Mutations in a minibinder against a Nocardia condensation domain-containing protein

The target was a condensation domain-containing protein from Nocardia.

Target sequence: MSSLATDRVDCNSSGLAGHPSARDLSERLVDRLFDLSPAQTALWYAQRIRPDVPLTIAQYVEIRGDLDVGRLLYAVERCGAENQSAYLRVLEVDGTPKQVVDSGRRPGWGRLDLRDQPDPRAAAMRWMSEHAASPIDIENDPLVTNIILRVGDREHFWYARAHHILIDGYAAMTGVARTAEIYT

Starting binder sequence: MKFKFHILPSESLKDPNAVDAAKAWHFGILAEFGEEDGESAEEIKEQVEKSAEEALEKARKELKS

Here is the predicted structure of the unmutated complex.
């Protein structure tokens, strides 16, 4: 289903839009592929066994106040880039799952203004629920998504979803101190 | 600004590392926004952690049913 929110998201070139295929990535980056960890391998197989059940963590923060969305997205992008997990791609090469950091593509960050909807908060909740439940193709879909949904003049939801296979990268990130440096 | 953290149910919530990563991702950025509105980083941390604890409890109960 092409959801209302997906078609209307204002994101960069690598956002919710398509990524290069696994074949394209393996051809460009063959010398930089490396093995999955045992924990990642288990998650790869688990996701493959149940393709319709996303093995992701999805959360959002309600933000009330005067939010500079552009500055927030810049901080989110910089924090993701320094973590490198946002640039991680997982692909199957000759039957074996591999991974690579593709620093040539920026992951998608975006914003969605829902104030034109009859009930903006309900529209945002529906969008987030549908996205969080949507299947994820580890090889071809973005593994990290951050969307700022505007539901009022001074009311936003900051939605994030990440595939569980990236969590070692997330756990290594000390987002509090590093993000604060970038924002200022 | 005021912040309230929410989390959606998923099997990944059984891994405490996944939960910690989700919280850490948001906290750093939110602390700066709250200080601009006169709230301390400690107050922001309390808002996020309290709402995250409530959200996780709700989501985990939903997974068990």
């Amino acid at each position: 289903m092409s959801s209302l929110a997906t078609d209307r998201v204002d994101c960069n070139s690598s956002g919710l839009a398509g990524h290069p295929s696994a074949r394209d990535l393996s051809e460009r980056l063959v010398d930089r592929l490396f093995d999955l960890s045992p924990a990642q391998t288990a998650l790869w197989y688990a996701q493959r066994i149940r393709p319709d059940v996303p093995l992701t963590i999805a959360q959002y923060v309600e933000i009330r106040g005067d939010l500079d969305v552009g500055r927030l997205l810049y901080a989110v992008e910089r924090c993701g880039a320094e973590n490198q997990s946002a640039y991680l791609r997982v692909l199957e090469v000759d039957g074996t799952p591999k991974q690579v950091v593709d620093s040539g593509r920026r992951p998608g960050w975006g914003r969605l203004d829902l104030r034109d909807q009859p009930d903006p908060r309900a529209a945002a909740m529906r969008w987030m629920s549908e996205h969080a439940a949507s299947p994820i193709d580890i090889e071809n879909d973005p593994l990290v998504t951050n969307i700022i949904l505007r539901v009022g003049d001074r009311e936003h939801f900051w939605y994030a979803r990440a595939h569980h296979i990236l969590i070692d990268g997330y756990a290594a990130m000390t987002g509090v101190a590093r993000t604060a440096e970038i924002y200022t | 600004m005021k912040f309230k953290f929410h989390i959606l149910p998923s099997e990944s919530l059984k891994d405490p590392n996944a939960v910690d990563a989700a919280k850490a991702w948001h906290f750093g950025i939110l602390a700066e926004f709250g200080e601009e509105d006169g709230e301390s980083a400690e107050e922001i941390k309390e808002q996020v952690e309290k709402s995250a604890e409530e959200a996780l409890e709700k989501a985990r109960k939903e997974l068990k049913s």

All structures and effects on binding described here were predicted by computation, and none was measured experimentally.

The first variant, L8I/A18E, had a strongly negative predicted effect relative to its parent, the starting design. L8, on the binder's strand, had formed a backbone hydrogen bond with target A58, while A18, in its first helix, had rested against target H164 and I167. The variant could not be placed reliably on the target. Either the β-branched isoleucine or the larger, charged glutamate may have fitted poorly.

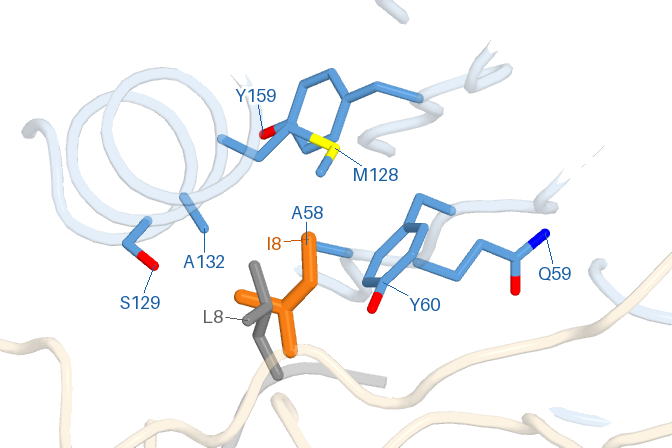
L8I, with the old side chain in gray, the new one in orange, and target residues including A58, Y60 and M128 in blue. Dashes in these pictures mark polar contacts in a single prediction; the discussion ignores those that don't recur across predictions.

For I7K, the predicted effect was also strongly negative. Binder I7 had lain against I57 and Q59 of the neighboring target strand, and with lysine no dependable binding mode emerged. A charge was probably unwelcome beside the nonpolar target I57.

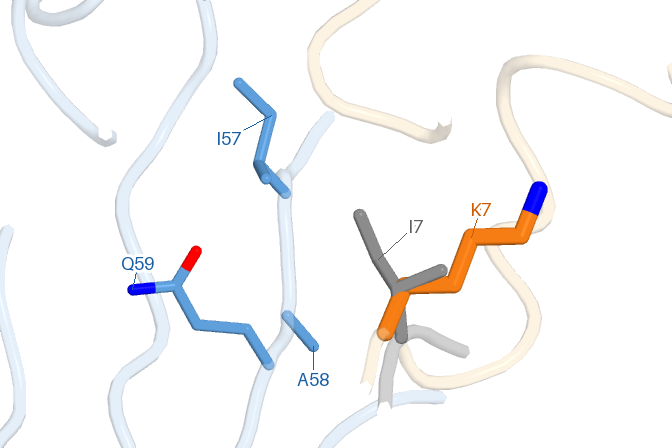
I7K with target I57, A58 and Q59.

I7V/A22S gave a large negative predicted effect and left the binder's placement uncertain. In the parent, strand residue I7 and helix residue A22 both touched target I57. Shortening one and making the other polar may have weakened this hydrophobic patch, although their contributions were not separated.

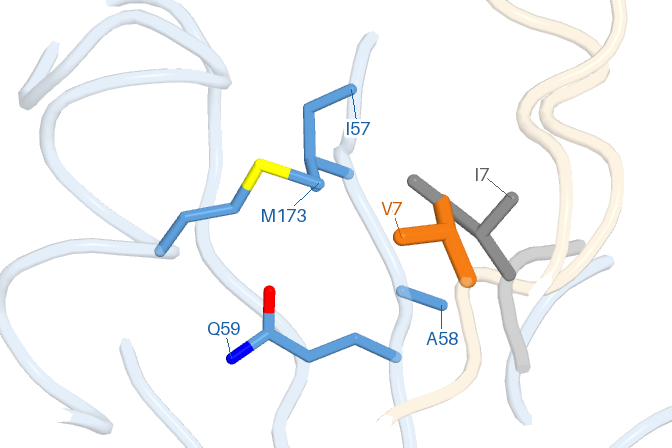
I7V with target I57, A58, Q59 and M173.

The predicted effect of S10A/D15Q, in the binder's loop, was negative. Alanine lacked the hydroxyl that had bonded to the backbone of target T56, and glutamine stayed against target H164 without the aspartate's hydrogen bond. Binder S12 also left H164 for the T56 backbone. The loss of hydrogen bonds that held the loop plausibly explained the decline.

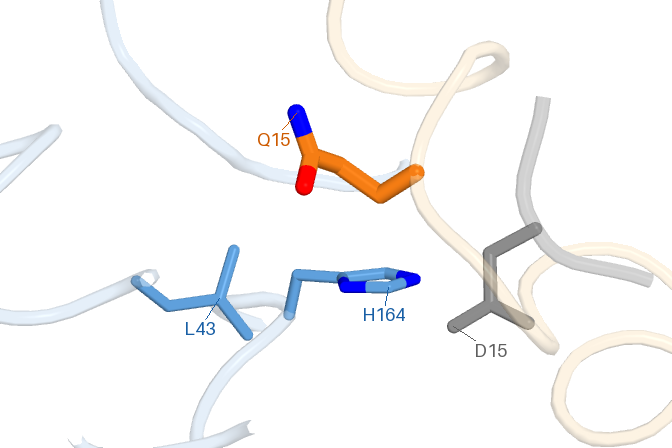
D15Q with target L43 and H164.

L8A was strongly negative in its predicted effect, and no trustworthy complex was obtained. Alanine can form the same backbone hydrogen bonds as leucine, so the result suggested that the side chain's nonpolar bulk beside target A58 mattered in addition to strand pairing.

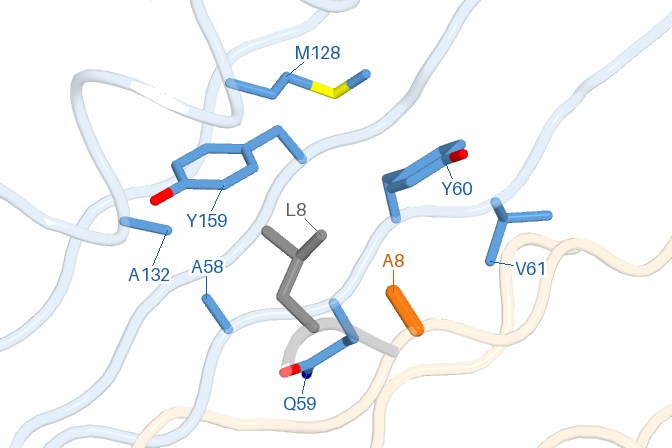
L8A overlaid on the parent's pose, with target A58, Y60, M128 and Y159.

With H6Y/L8F, the predicted effect was again strongly negative. Binder H6 had paired with the backbone of target Y60 and made further hydrogen bonds to target Y60 and E62, while L8 had adjoined target A58. Tyrosine might have disrupted the histidine's polar contacts, but with two strand residues enlarged and no reliable placement, neither mutation could be singled out.

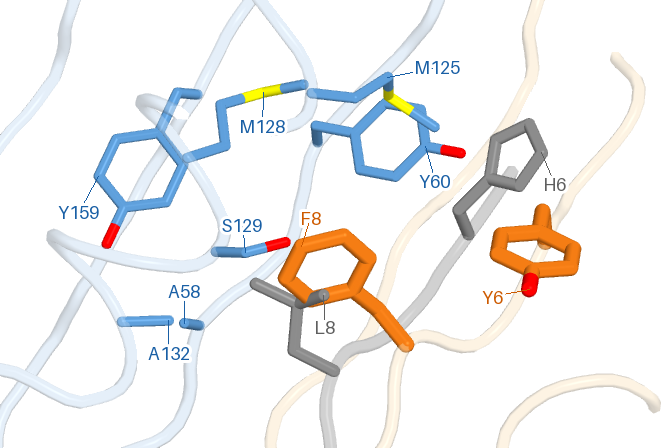
H6Y/L8F with target residues including A58, Y60, M128 and Y159.

I7N had a negative predicted effect, milder than that of I7K. Asparagine exchanged the isoleucine's packing against target I57 and Q59 for a hydrogen bond to Q59. Elsewhere, binder L8 gained contact with target Y60, M128 and Y159, and binder W25 lost its hydrogen bond to target N146. The new interactions apparently did not compensate for the loss of a nonpolar side chain.

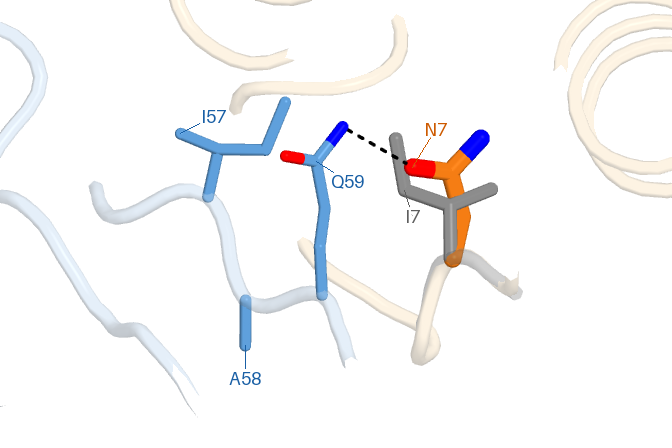
I7N with target I57, A58 and Q59.

The helix mutations L30I/F33K produced a negative predicted effect. Binder residue 30 kept its contact with target V61 but lost target W158. Whereas F33 had nestled against target L67, L72 and Y183, lysine only grazed target D66. Both mutations reduced hydrophobic contact, and either could have been responsible.

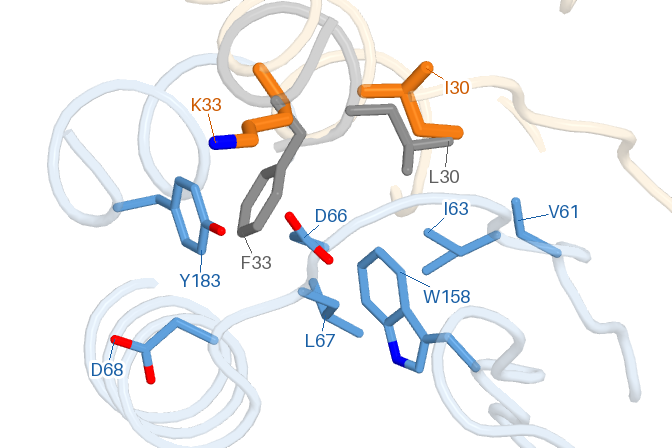
L30I/F33K with target residues including V61, D66, L67, W158 and Y183.

For F3L/F5Y, on the binder's strand, the predicted effect was positive, and this variant became the parent. Leucine retained the contacts with target V61 and I63, while tyrosine stayed against target Q59 and added a hydrogen bond to it. Binder M1 lost contact with target G65 and L67. The new hydrogen bond offered a plausible explanation, since a hydroxyl suits a glutamine amide, but the gain belonged to the pair of mutations.

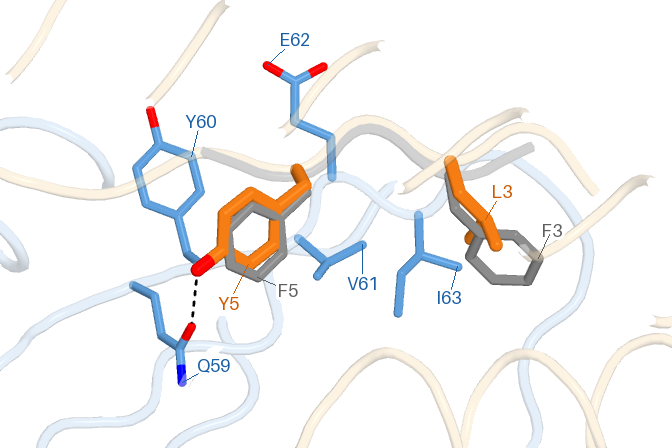
F3L/F5Y with target Q59 through I63.

W25F was neutral in its predicted effect and was not retained. In the binder's helix, tryptophan had contacted target V76, C79 and W158 and formed a hydrogen bond with target N146. Phenylalanine lay against N146 and W158 without that bond, suggesting that a smaller aromatic ring sufficed.

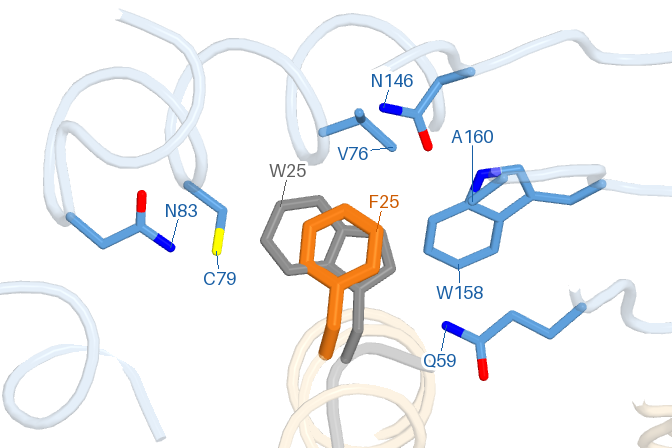
W25F with target residues including V76, C79, N146 and W158.

A negative predicted effect followed from I29R, one helical turn further along. Arginine still touched target V76 and W158 and exchanged target T179 for C79. However, binder W25 lost its contacts with target V76, C79 and N146, and binder E32 came close to the like-charged target E82. The long, charged side chain seemed to disturb its neighbors on this largely hydrophobic surface.

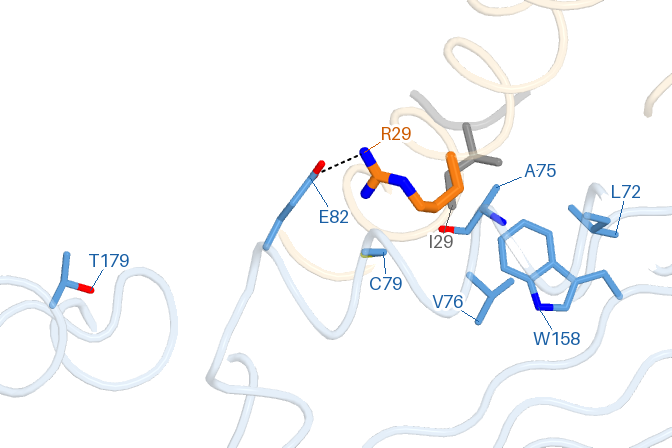
I29R with target residues including V76, C79, E82 and W158.

F33I had essentially no predicted effect, and the parent was kept. Phenylalanine had contacted target L67 and L72, whereas isoleucine met target R71 and L72, with a backbone hydrogen bond to R71. A hydrophobic side chain thus appeared adequate here without being aromatic.

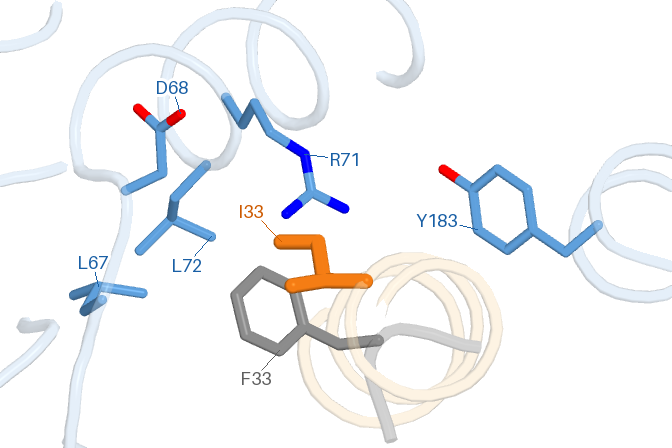
F33I with target residues including L67, R71 and L72.

On its own, L8F had a positive predicted effect and was carried forward. Phenylalanine preserved the backbone bond and packing with target A58 and also reached target Y60, M128, S129, A132 and Y159. The ring probably filled a mostly nonpolar recess between the target's strands and a helix more completely than leucine. This cast suspicion on H6Y in the earlier H6Y/L8F variant, although that variant had also lacked F3L/F5Y.

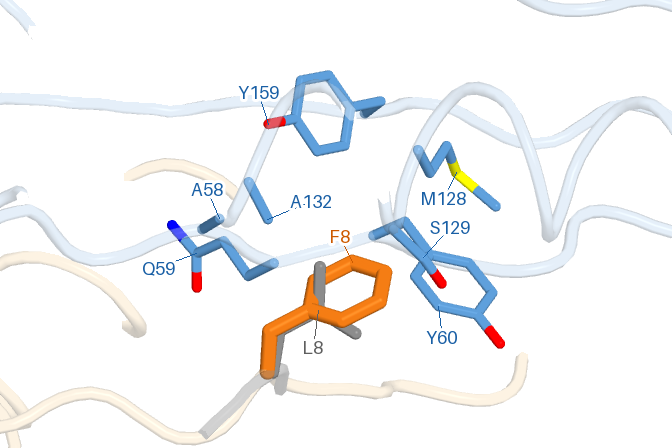
L8F with target residues including A58, Y60, M128, S129, A132 and Y159.

The predicted effect of H26M, in the binder's helix, was strongly positive, and the mutation joined the parent. Methionine lay against the same target residues as histidine, Q59, V61 and W158, but gave up hydrogen bonds to Q59 and the W158 backbone. A flexible, nonpolar side chain may have fitted better and avoided the cost of burying a polar ring. Contacts also shifted elsewhere: binder E11, S12 and W25 gained interactions with target L55, T56 and A160, respectively, while binder I7 and S12 lost target I57, and W25 lost target C79. The contacts alone did not explain the size of the gain.

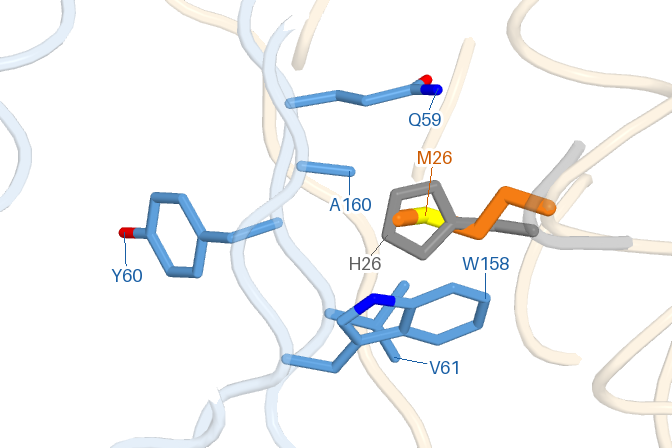
H26M with target residues including Q59, V61, W158 and A160.

The reversion Y5F had a neutral predicted effect, and tyrosine was kept. Phenylalanine remained against target Q59 without the hydrogen bond. That bond therefore seemed dispensable in this parent, which weakened it as an explanation for the earlier F3L/F5Y gain.

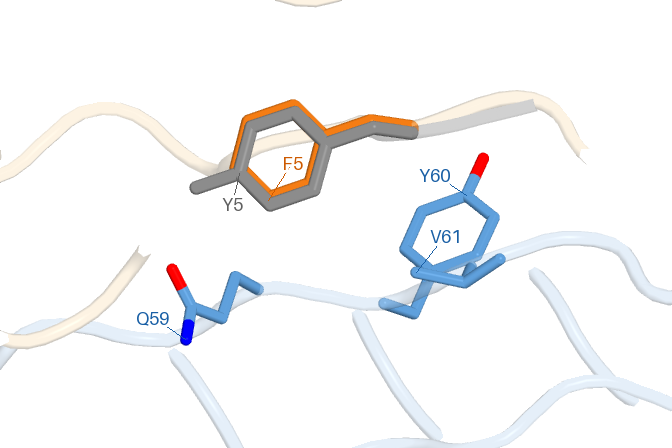
Y5F with target Q59, Y60 and V61.

For K4R/A22I, the predicted effect was negligible, and neither mutation was adopted. Arginine reproduced the lysine's backbone pairing and packing with target E62. Isoleucine kept the alanine's contact with target I57 and backbone hydrogen bond to target Q59, and added packing against Q59. Binder I7 and S12 regained target I57, while E11 lost target L55 and S12 its bond to target T56, so gains and losses may have balanced.

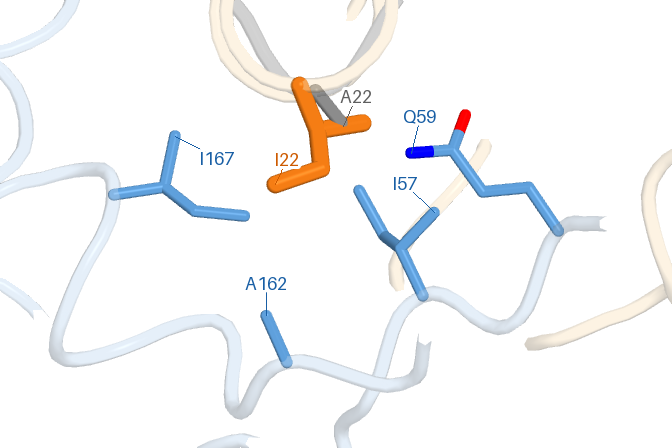
A22I with target I57, Q59, A162 and I167.

The best design overall was F3L/F5Y/L8F/H26M, with a strongly positive predicted effect relative to the start and a confidently modelled interface.

Final binder sequence: MKLKYHIFPSESLKDPNAVDAAKAWMFGILAEFGEEDGESAEEIKEQVEKSAEEALEKARKELKS

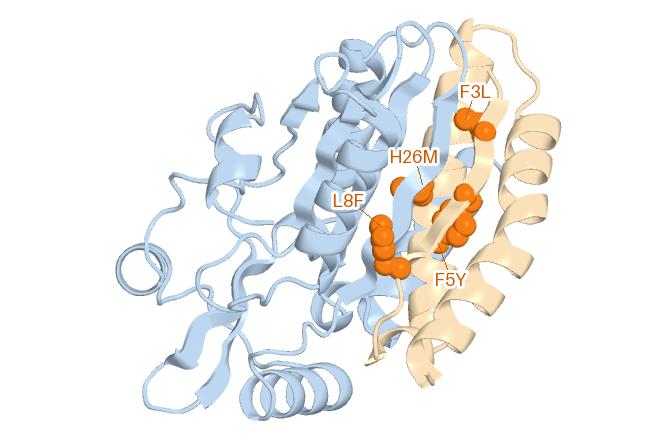
The final complex, with the target in pale blue, the binder in pale orange, and the side chains changed by F3L/F5Y/L8F/H26M as orange spheres.

Taken together, the predictions favored a binder strand whose residues 2, 4, 6 and 8 paired through the backbone with target R64, E62, Y60 and A58. The clearest side-chain preferences were phenylalanine at binder position 8, reaching toward target M128 and Y159, and methionine at 26, against target Q59, V61 and W158. Isoleucine was preferred at binder positions 7 and 29. Paired mutations gave weaker support for keeping binder H6, A18 and L30, along with the loop hydrogen bonds from S10 and D15 to target T56 and H164. There was more latitude at binder position 5 (tyrosine or phenylalanine), 25 (tryptophan or phenylalanine) and 33 (phenylalanine or isoleucine). The predictions disfavored a polar or charged residue at 7, truncation at 8, arginine at 29 and, less certainly, lysine at 33.